# Mutations in a nanobody designed against a Roseibacillus DUF2007 domain-containing protein

Target, the DUF2007 domain-containing protein from Roseibacillus: MKELFRHHDHAKVGLLESILTEAGIEIFLRNRNLTMSGLSEIPIPEFYPAICVVNEEDEERALQIVSTFLEDEKRPLGEDWTCPSCKESVPDSMSECWNCQTAAEPVG

Starting nanobody, numbered sequentially along the chain: QVQLVESGGGSVQAGGSLRLSCVASGDTSGILQMGWFRQAPGKEREGVAALSTYDGSTYYADSVKGRFTVSLDNAKNTVYLQMNSLKPEDTALYYCAASDYYLPGSLRPSLFDYWGQGTQVTVSA

Co-folded model of the target and the binder:
Amino acid sequence: MKELFRHHDHAKVGLLESILTEAGIEIFLRNRNLTMSGLSEIPIPEFYPAICVVNEEDEERALQIVSTFLEDEKRPLGEDWTCPSCKESVPDSMSECWNCQTAAEPVG
Amino acid sequence: QVQLVESGGGSVQAGGSLRLSCVASGDTSGILQMGWFRQAPGKEREGVAALSTYDGSTYYADSVKGRFTVSLDNAKNTVYLQMNSLKPEDTALYYCAASDYYLPGSLRPSLFDYWGQGTQVTVSA
């Protein structure tokens, strides 16, 4: 059993736990239930939630899954954009206008 | 905030050695990974070596295994890259990088949050 990922963000670690479990990777989560009452901003890495991969055969696949998730999370977010055709406001998450399907221009 | 400052770059002939240093300052207690990256002109930035500040584990790019050694001095918040048997192909701007999570075995630049300005290494034939 090898520790794969450790980070102070409990929500991120919990989401990765779900993703790895859905991929069929057996994991063990350390420090899941630690409550840091009164310890708001001091980093203590030993108390961070941590994901361990139970089976050695899964280690490389798990590393790739976590790496890809973290890369995708860091993609830049832009502002809402105005469709050049119909002038509707379109959320940045959409690559095409919801009203007329005109493609978004590059971020800029 | 974490600041990283590299030093130790320079010019050497092929077969020579250099030792790079990276001093971390600021709020460094949450840093769990530090590593070295390099970028040659016209090429993408690539990972060279990394080490976990949490458990001391190290990882190297295949192109530098056996020639480069990454190490850490916790007392000085300094990571080192000992580069031996240098080749002209090692010529690049070398960057120090760090992240606040533990993910051993990854040398993907997108996974590091803090970056230094770089130090030039030039290896002549």

All structures are modeled, and every binding effect is predicted from them rather than measured.

## p.Tyr101Trp + p.Arg108Lys

In the binder's CDR3, Tyr101 rests against target Phe5, His7 and Leu70, while Arg108 contacts target Gln64, Ser67 and Glu71. The mutant's predicted association is disfavored relative to the starting design. Lysine keeps only the Glu71 interaction, and the bulkier tryptophan may displace binder Tyr102 and Leu103, which lose packing on the target's N-terminal strand.

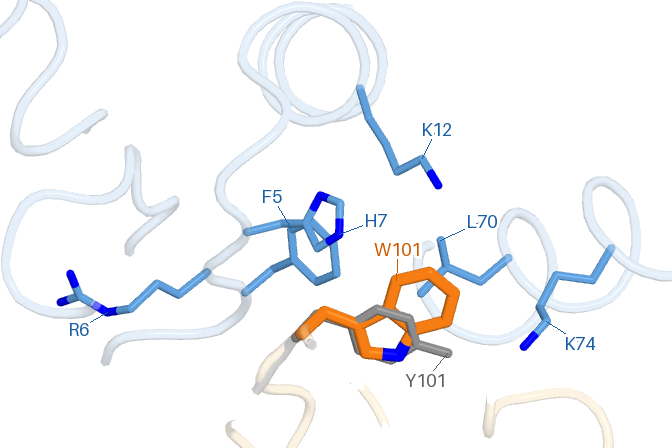
p.Tyr101Trp near target Phe5, His7 and Leu70, with the old side chain gray, the new one orange and target residues blue. Only one of the repeated predictions is pictured each time, with dashes for its possible hydrogen bonds; the text follows the consensus of the predictions, so the two can differ.

## p.Leu32Asn + p.Phe112Tyr

CDR1 Leu32 lies against target Arg6, Pro45 and Tyr48; CDR3 Phe112 only grazes target Lys74. The modeled mutant appears to bind less tightly. No reliable pose emerges, though polar asparagine may suit this largely nonpolar patch poorly.

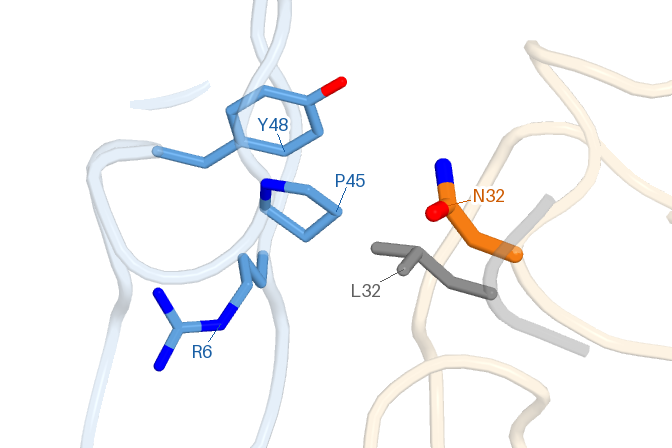
p.Leu32Asn beside target Arg6, Pro45 and Tyr48.

## p.Ser110Ala + p.Leu111Tyr

CDR3 Ser110 hydrogen-bonds to Glu71 and Lys74 on a target helix, where Leu111 covers Ser67, Leu70 and Glu71. This mutant is predicted to bind worse. Its placement is uncertain, so contacts cannot explain why.

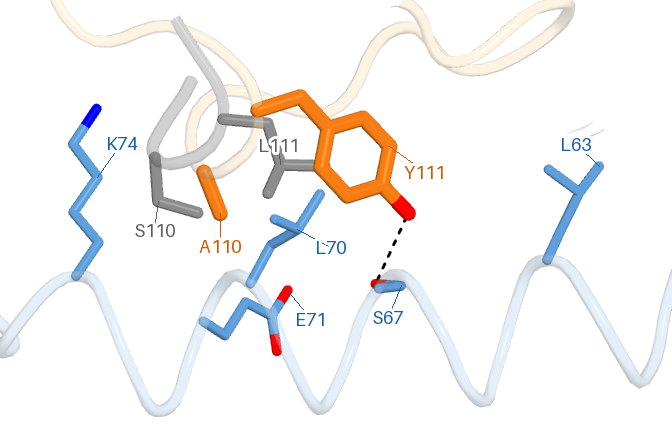
p.Ser110Ala + p.Leu111Tyr near target Ser67, Leu70, Glu71 and Lys74.

## p.Met34Leu + p.Tyr101Phe

CDR1 Met34 makes no stable target contact, whereas Tyr101 meets target Phe5, His7 and Leu70. The mutations render the binder more potent in prediction, and this becomes the working design. The contacts offer no explanation: phenylalanine keeps the same partners without the hydroxyl, and Leu34 stays off the interface.

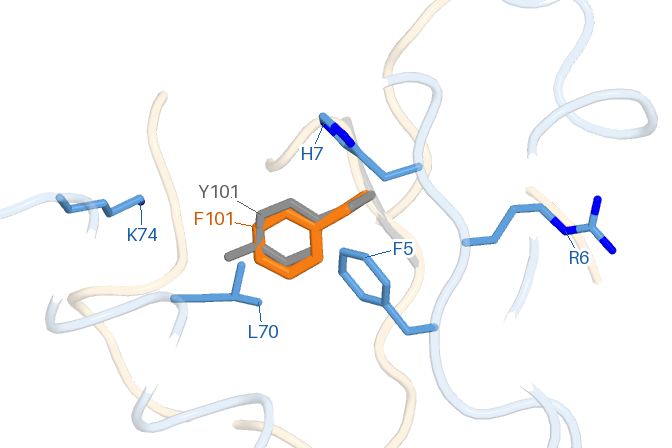
p.Tyr101Phe beside target Phe5, His7 and Leu70.

## p.Tyr54Val + p.Arg108Lys

CDR2 Tyr54 hydrogen-bonds to target Arg6 and also covers Pro45 and Glu46; Arg108 bonds to target Gln64, Thr68 and Glu71. Computed association is disfavored relative to the working design. Valine scarcely reaches Arg6, and lysine retains the salt bridge but loses the hydrogen bonds. Either loss could matter.

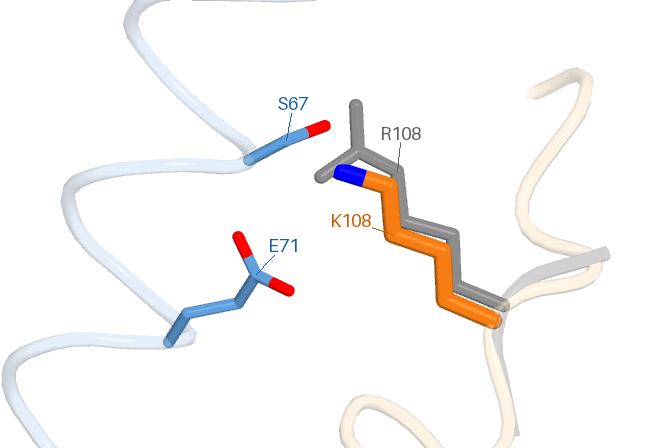
p.Arg108Lys beside target Ser67 and Glu71.

## p.Gln33Leu + p.Phe101Asp + p.Pro104Arg

CDR1 Gln33 has no consistent target partner. Phe101 contacts target Phe5, His7 and Leu70, and CDR3 Pro104 brushes target Glu3, Leu4 and Leu63. In the model, the mutant appears to bind more tightly, and all three mutations are carried forward.

Leu33 makes no steady contact. Asp101 hydrogen-bonds to target His7 and forms salt bridges with Lys12 and Lys74, despite the nearby like charge of Glu73. Arg104 pairs with target Glu59 and, having the backbone NH that proline lacks, bonds to the backbone of target Leu4. Charge matching and strand pairing may both contribute.

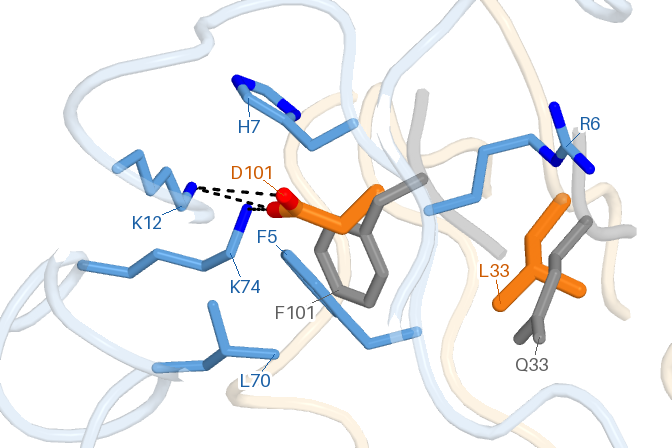
p.Gln33Leu + p.Phe101Asp, with target His7, Lys12 and Lys74.

## p.Asp101Glu + p.Arg104Pro

Asp101 bridges target Lys12 and Lys74, and Arg104 pairs with the target's strand at Leu4. Predicted binding is far worse, and no dependable pose is found. Proline cannot donate a backbone hydrogen bond, but earlier designs tolerated it, so the longer glutamate may share responsibility.

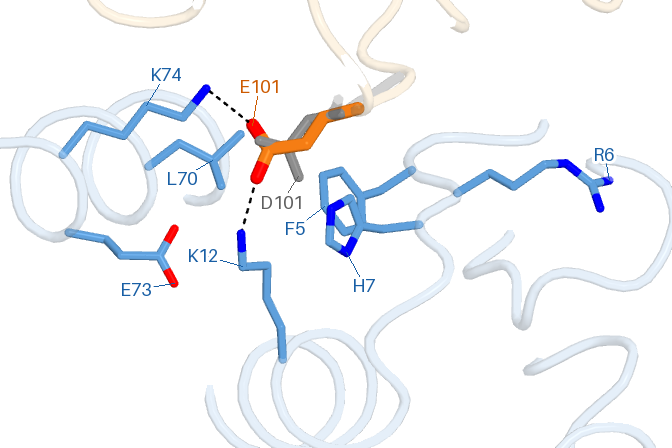
p.Asp101Glu near target His7, Lys12, Glu73 and Lys74.

## p.Ser29Ala + p.Leu32Val

CDR1 Ser29 skims target Pro43 and Tyr48, while Leu32 spans target Arg6, Pro45 and Tyr48. The mutations lower the binder's predicted potency. Ala29 just brushes target Pro45, and valine loses Arg6, suggesting that it is too short for this patch.

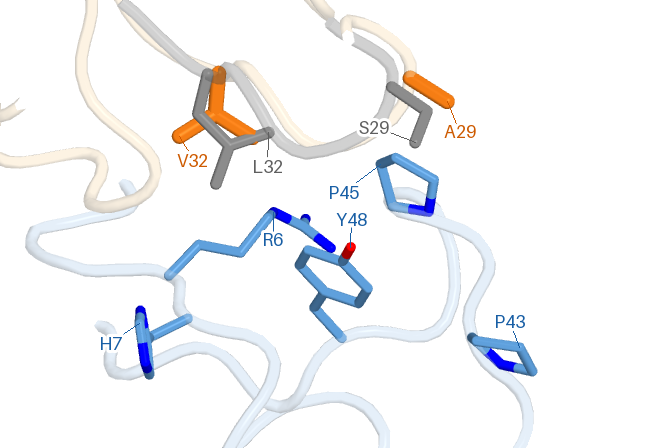
p.Ser29Ala + p.Leu32Val near target Arg6, Pro43, Pro45 and Tyr48.

## p.Asp101Ala + p.Leu103Ile

Asp101 engages target His7, Lys12 and Lys74. CDR3 Leu103 sits between the target's strand (Leu4) and helix (Leu63, Val66, Ser67, Leu70). Modeled association is less favorable than for the working design. Alanine forfeits the salt bridges, and isoleucine contacts only target Phe5 and Leu70, perhaps because its β-branched shape fits the groove less well.

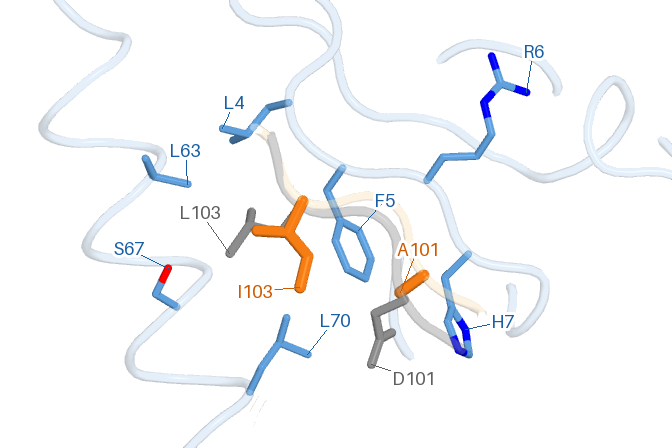
p.Asp101Ala + p.Leu103Ile near target Leu4, Phe5, His7, Leu63 and Leu70.

## p.Tyr102Asp + p.Arg108Lys

CDR3 Tyr102 lies along the target's strand from Glu3 to Arg6, pairing backbones with Arg6; Arg108 forms a salt bridge with target Glu71. The computed complex appears far less tight. Aspartate preserves the backbone bond but none of the ring's packing, a likely cost. Lysine trades Glu71 for a hydrogen bond to target Ser67.

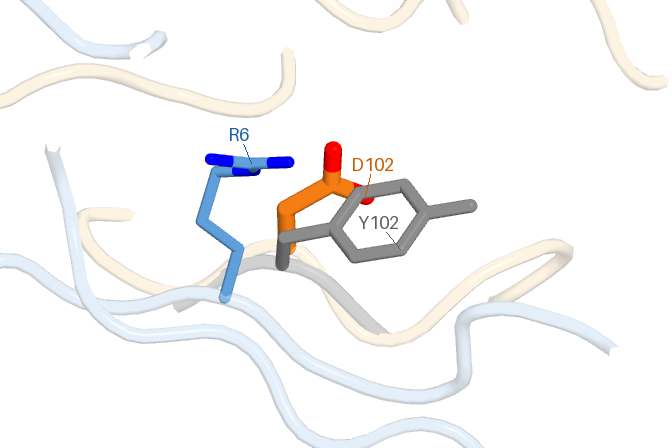
p.Tyr102Asp beside target Arg6.

## p.Leu32Gly + p.Leu111Ile

Leu32 covers target Arg6, Pro45 and Tyr48, and Leu111 touches target Leu70 and Glu71. With both replaced, the binder is expected to bind worse. Glycine, lacking a side chain, leaves its patch uncovered, which may matter more than isoleucine exchanging Glu71 packing for a backbone bond to target Lys74.

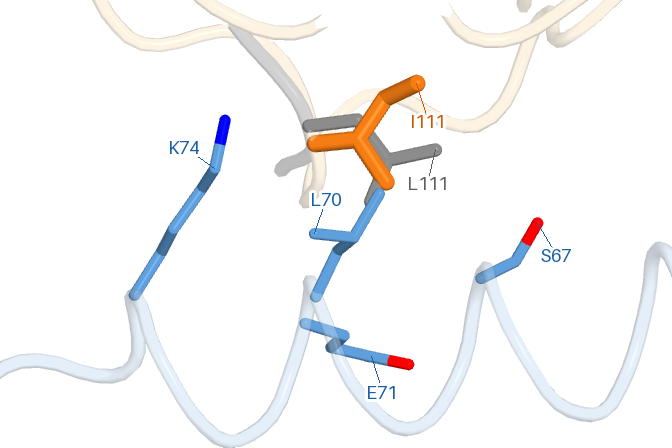
p.Leu111Ile near target Leu70, Glu71 and Lys74.

## p.Tyr54Phe + p.Asp101Lys + p.Tyr102Ser

Tyr54 hydrogen-bonds to target Arg6, Asp101 pairs with target Lys12 and Lys74, and Tyr102 covers the target's strand. These mutations reduce predicted potency. Phenylalanine packs as before without the hydrogen bond, lysine gives up the salt bridges, and serine keeps only backbone pairing. Each is a credible cause.

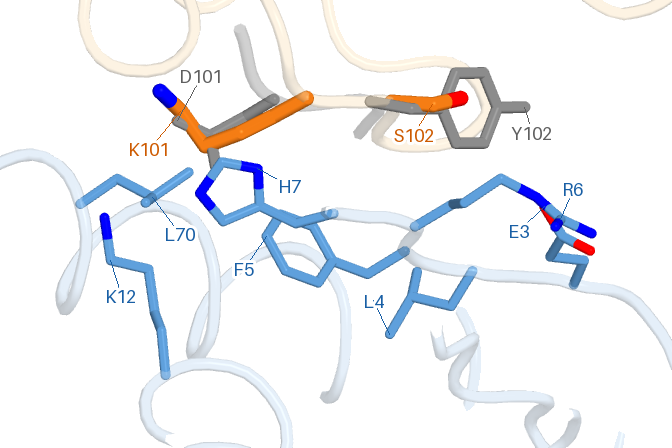
p.Asp101Lys + p.Tyr102Ser near target Phe5, Arg6, His7 and Lys12.

## p.Arg104Ile + p.Ser110Phe

Arg104 contacts target Lys2, Glu3, Leu4 and Glu59; Ser110 hydrogen-bonds to target Glu71. Predicted association is favored over the working design, which this mutant replaces. Isoleucine loses the Glu3 and Glu59 bonds but preserves packing on Lys2 and Leu4 and the backbone pairing, suggesting that the charge is dispensable. Phenylalanine spreads over target Ser67, Leu70 and Glu71, apparently taking over the helix packing that binder Leu111 relinquishes.

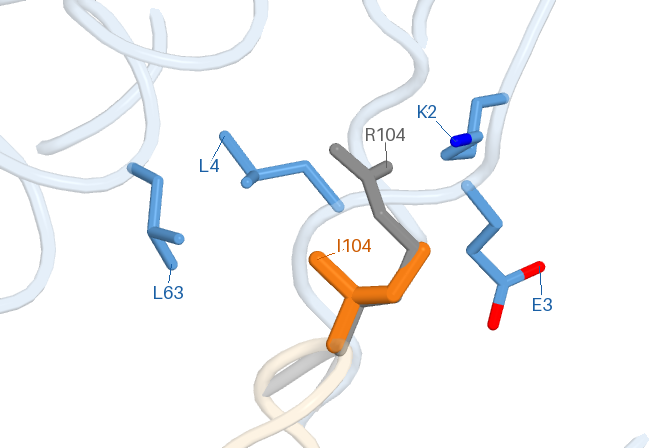
p.Arg104Ile beside target Lys2, Glu3 and Leu4.

## p.Phe110Leu + p.Leu111Gly

Phe110 lies on target Ser67, Leu70 and Glu71, and the backbone of Leu111 bonds to target Lys74. The mutant appears, by prediction, to bind far less tightly. No trustworthy pose results, but losing the ring and making the loop more flexible could both be costly.

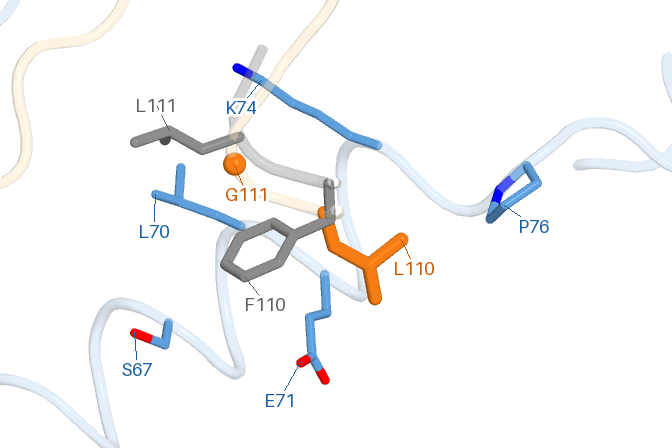
p.Phe110Leu + p.Leu111Gly near target Ser67, Leu70, Glu71 and Lys74.

## p.Phe110Leu + p.Leu111Val + p.Asp113Asn

Phe110 covers the target's helix, while Leu111 and CDR3 Asp113 hold target Lys74 by a backbone bond and a salt bridge, respectively. Modeled binding is much worse. Leu110 and Val111 make only backbone bonds to Lys74, and neutral asparagine hardly touches it. Lost packing and lost charge pairing probably combine.

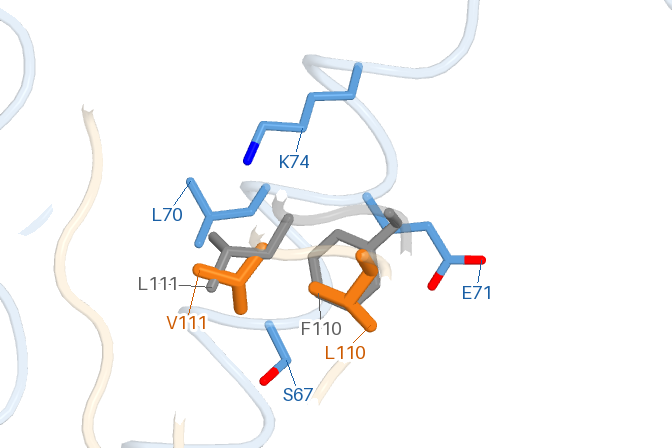
p.Phe110Leu + p.Leu111Val beside target Ser67, Leu70, Glu71 and Lys74.

## p.Leu32Tyr + p.Arg108Ser + p.Asp113Glu

Leu32 rests on target Arg6, Pro45 and Tyr48, Arg108 hydrogen-bonds to target Ser67, and Asp113 pairs with target Lys74. The mutations render the binder far less potent in prediction. Without a credible pose, the cause remains unresolved.

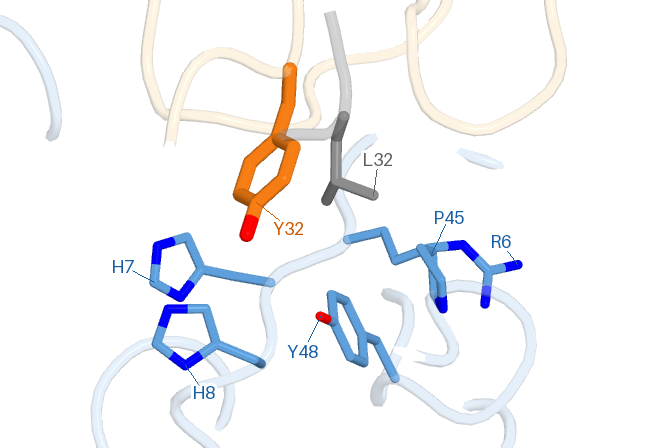
p.Leu32Tyr near target Arg6, Pro45 and Tyr48.

## What the target wants from a binder

The best design carries p.Gln33Leu + p.Met34Leu + p.Tyr101Asp + p.Pro104Ile + p.Ser110Phe. It is predicted to bind far better than the starting nanobody, with moderate confidence in the interface.

Its sequence is: QVQLVESGGGSVQAGGSLRLSCVASGDTSGILLLGWFRQAPGKEREGVAALSTYDGSTYYADSVKGRFTVSLDNAKNTVYLQMNSLKPEDTALYYCAASDDYLIGSLRPFLFDYWGQGTQVTVSA

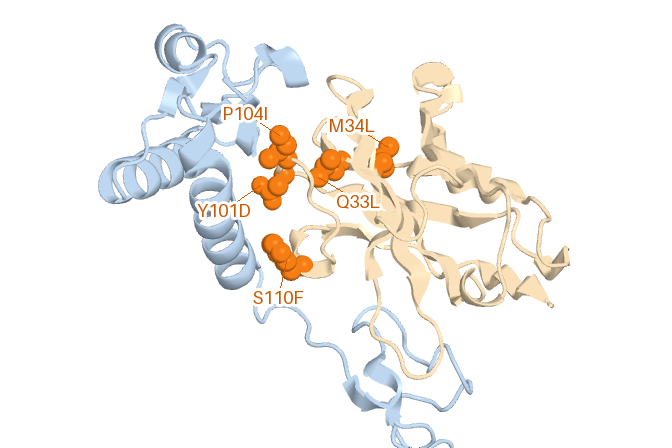
The final complex, with the target pale blue, the binder pale orange and side chains that differ from the start as orange spheres.

Because mutations always come in combination, individual preferences are inferred. The predictions favor a CDR3 that pairs with the target's N-terminal strand through binder positions 102 and 104, with tyrosine at 102 and a non-proline residue such as isoleucine at 104. They favor binder Leu103 between strand and helix, Phe110 on the helix around target Leu70, and aspartates at 101 and 113 facing the target's lysines.

Outside CDR3, they favor binder Leu32 and Tyr54 around target Arg6 and Pro45. The binder's framework also meets target Met94 and Trp98, although no mutation tests this patch.

The predictions disfavor mutants that replace binder Leu32, Tyr54 or Arg108, remove the ring at 102, exchange Phe110 for leucine, or alter Asp101 or Asp113, even to glutamate.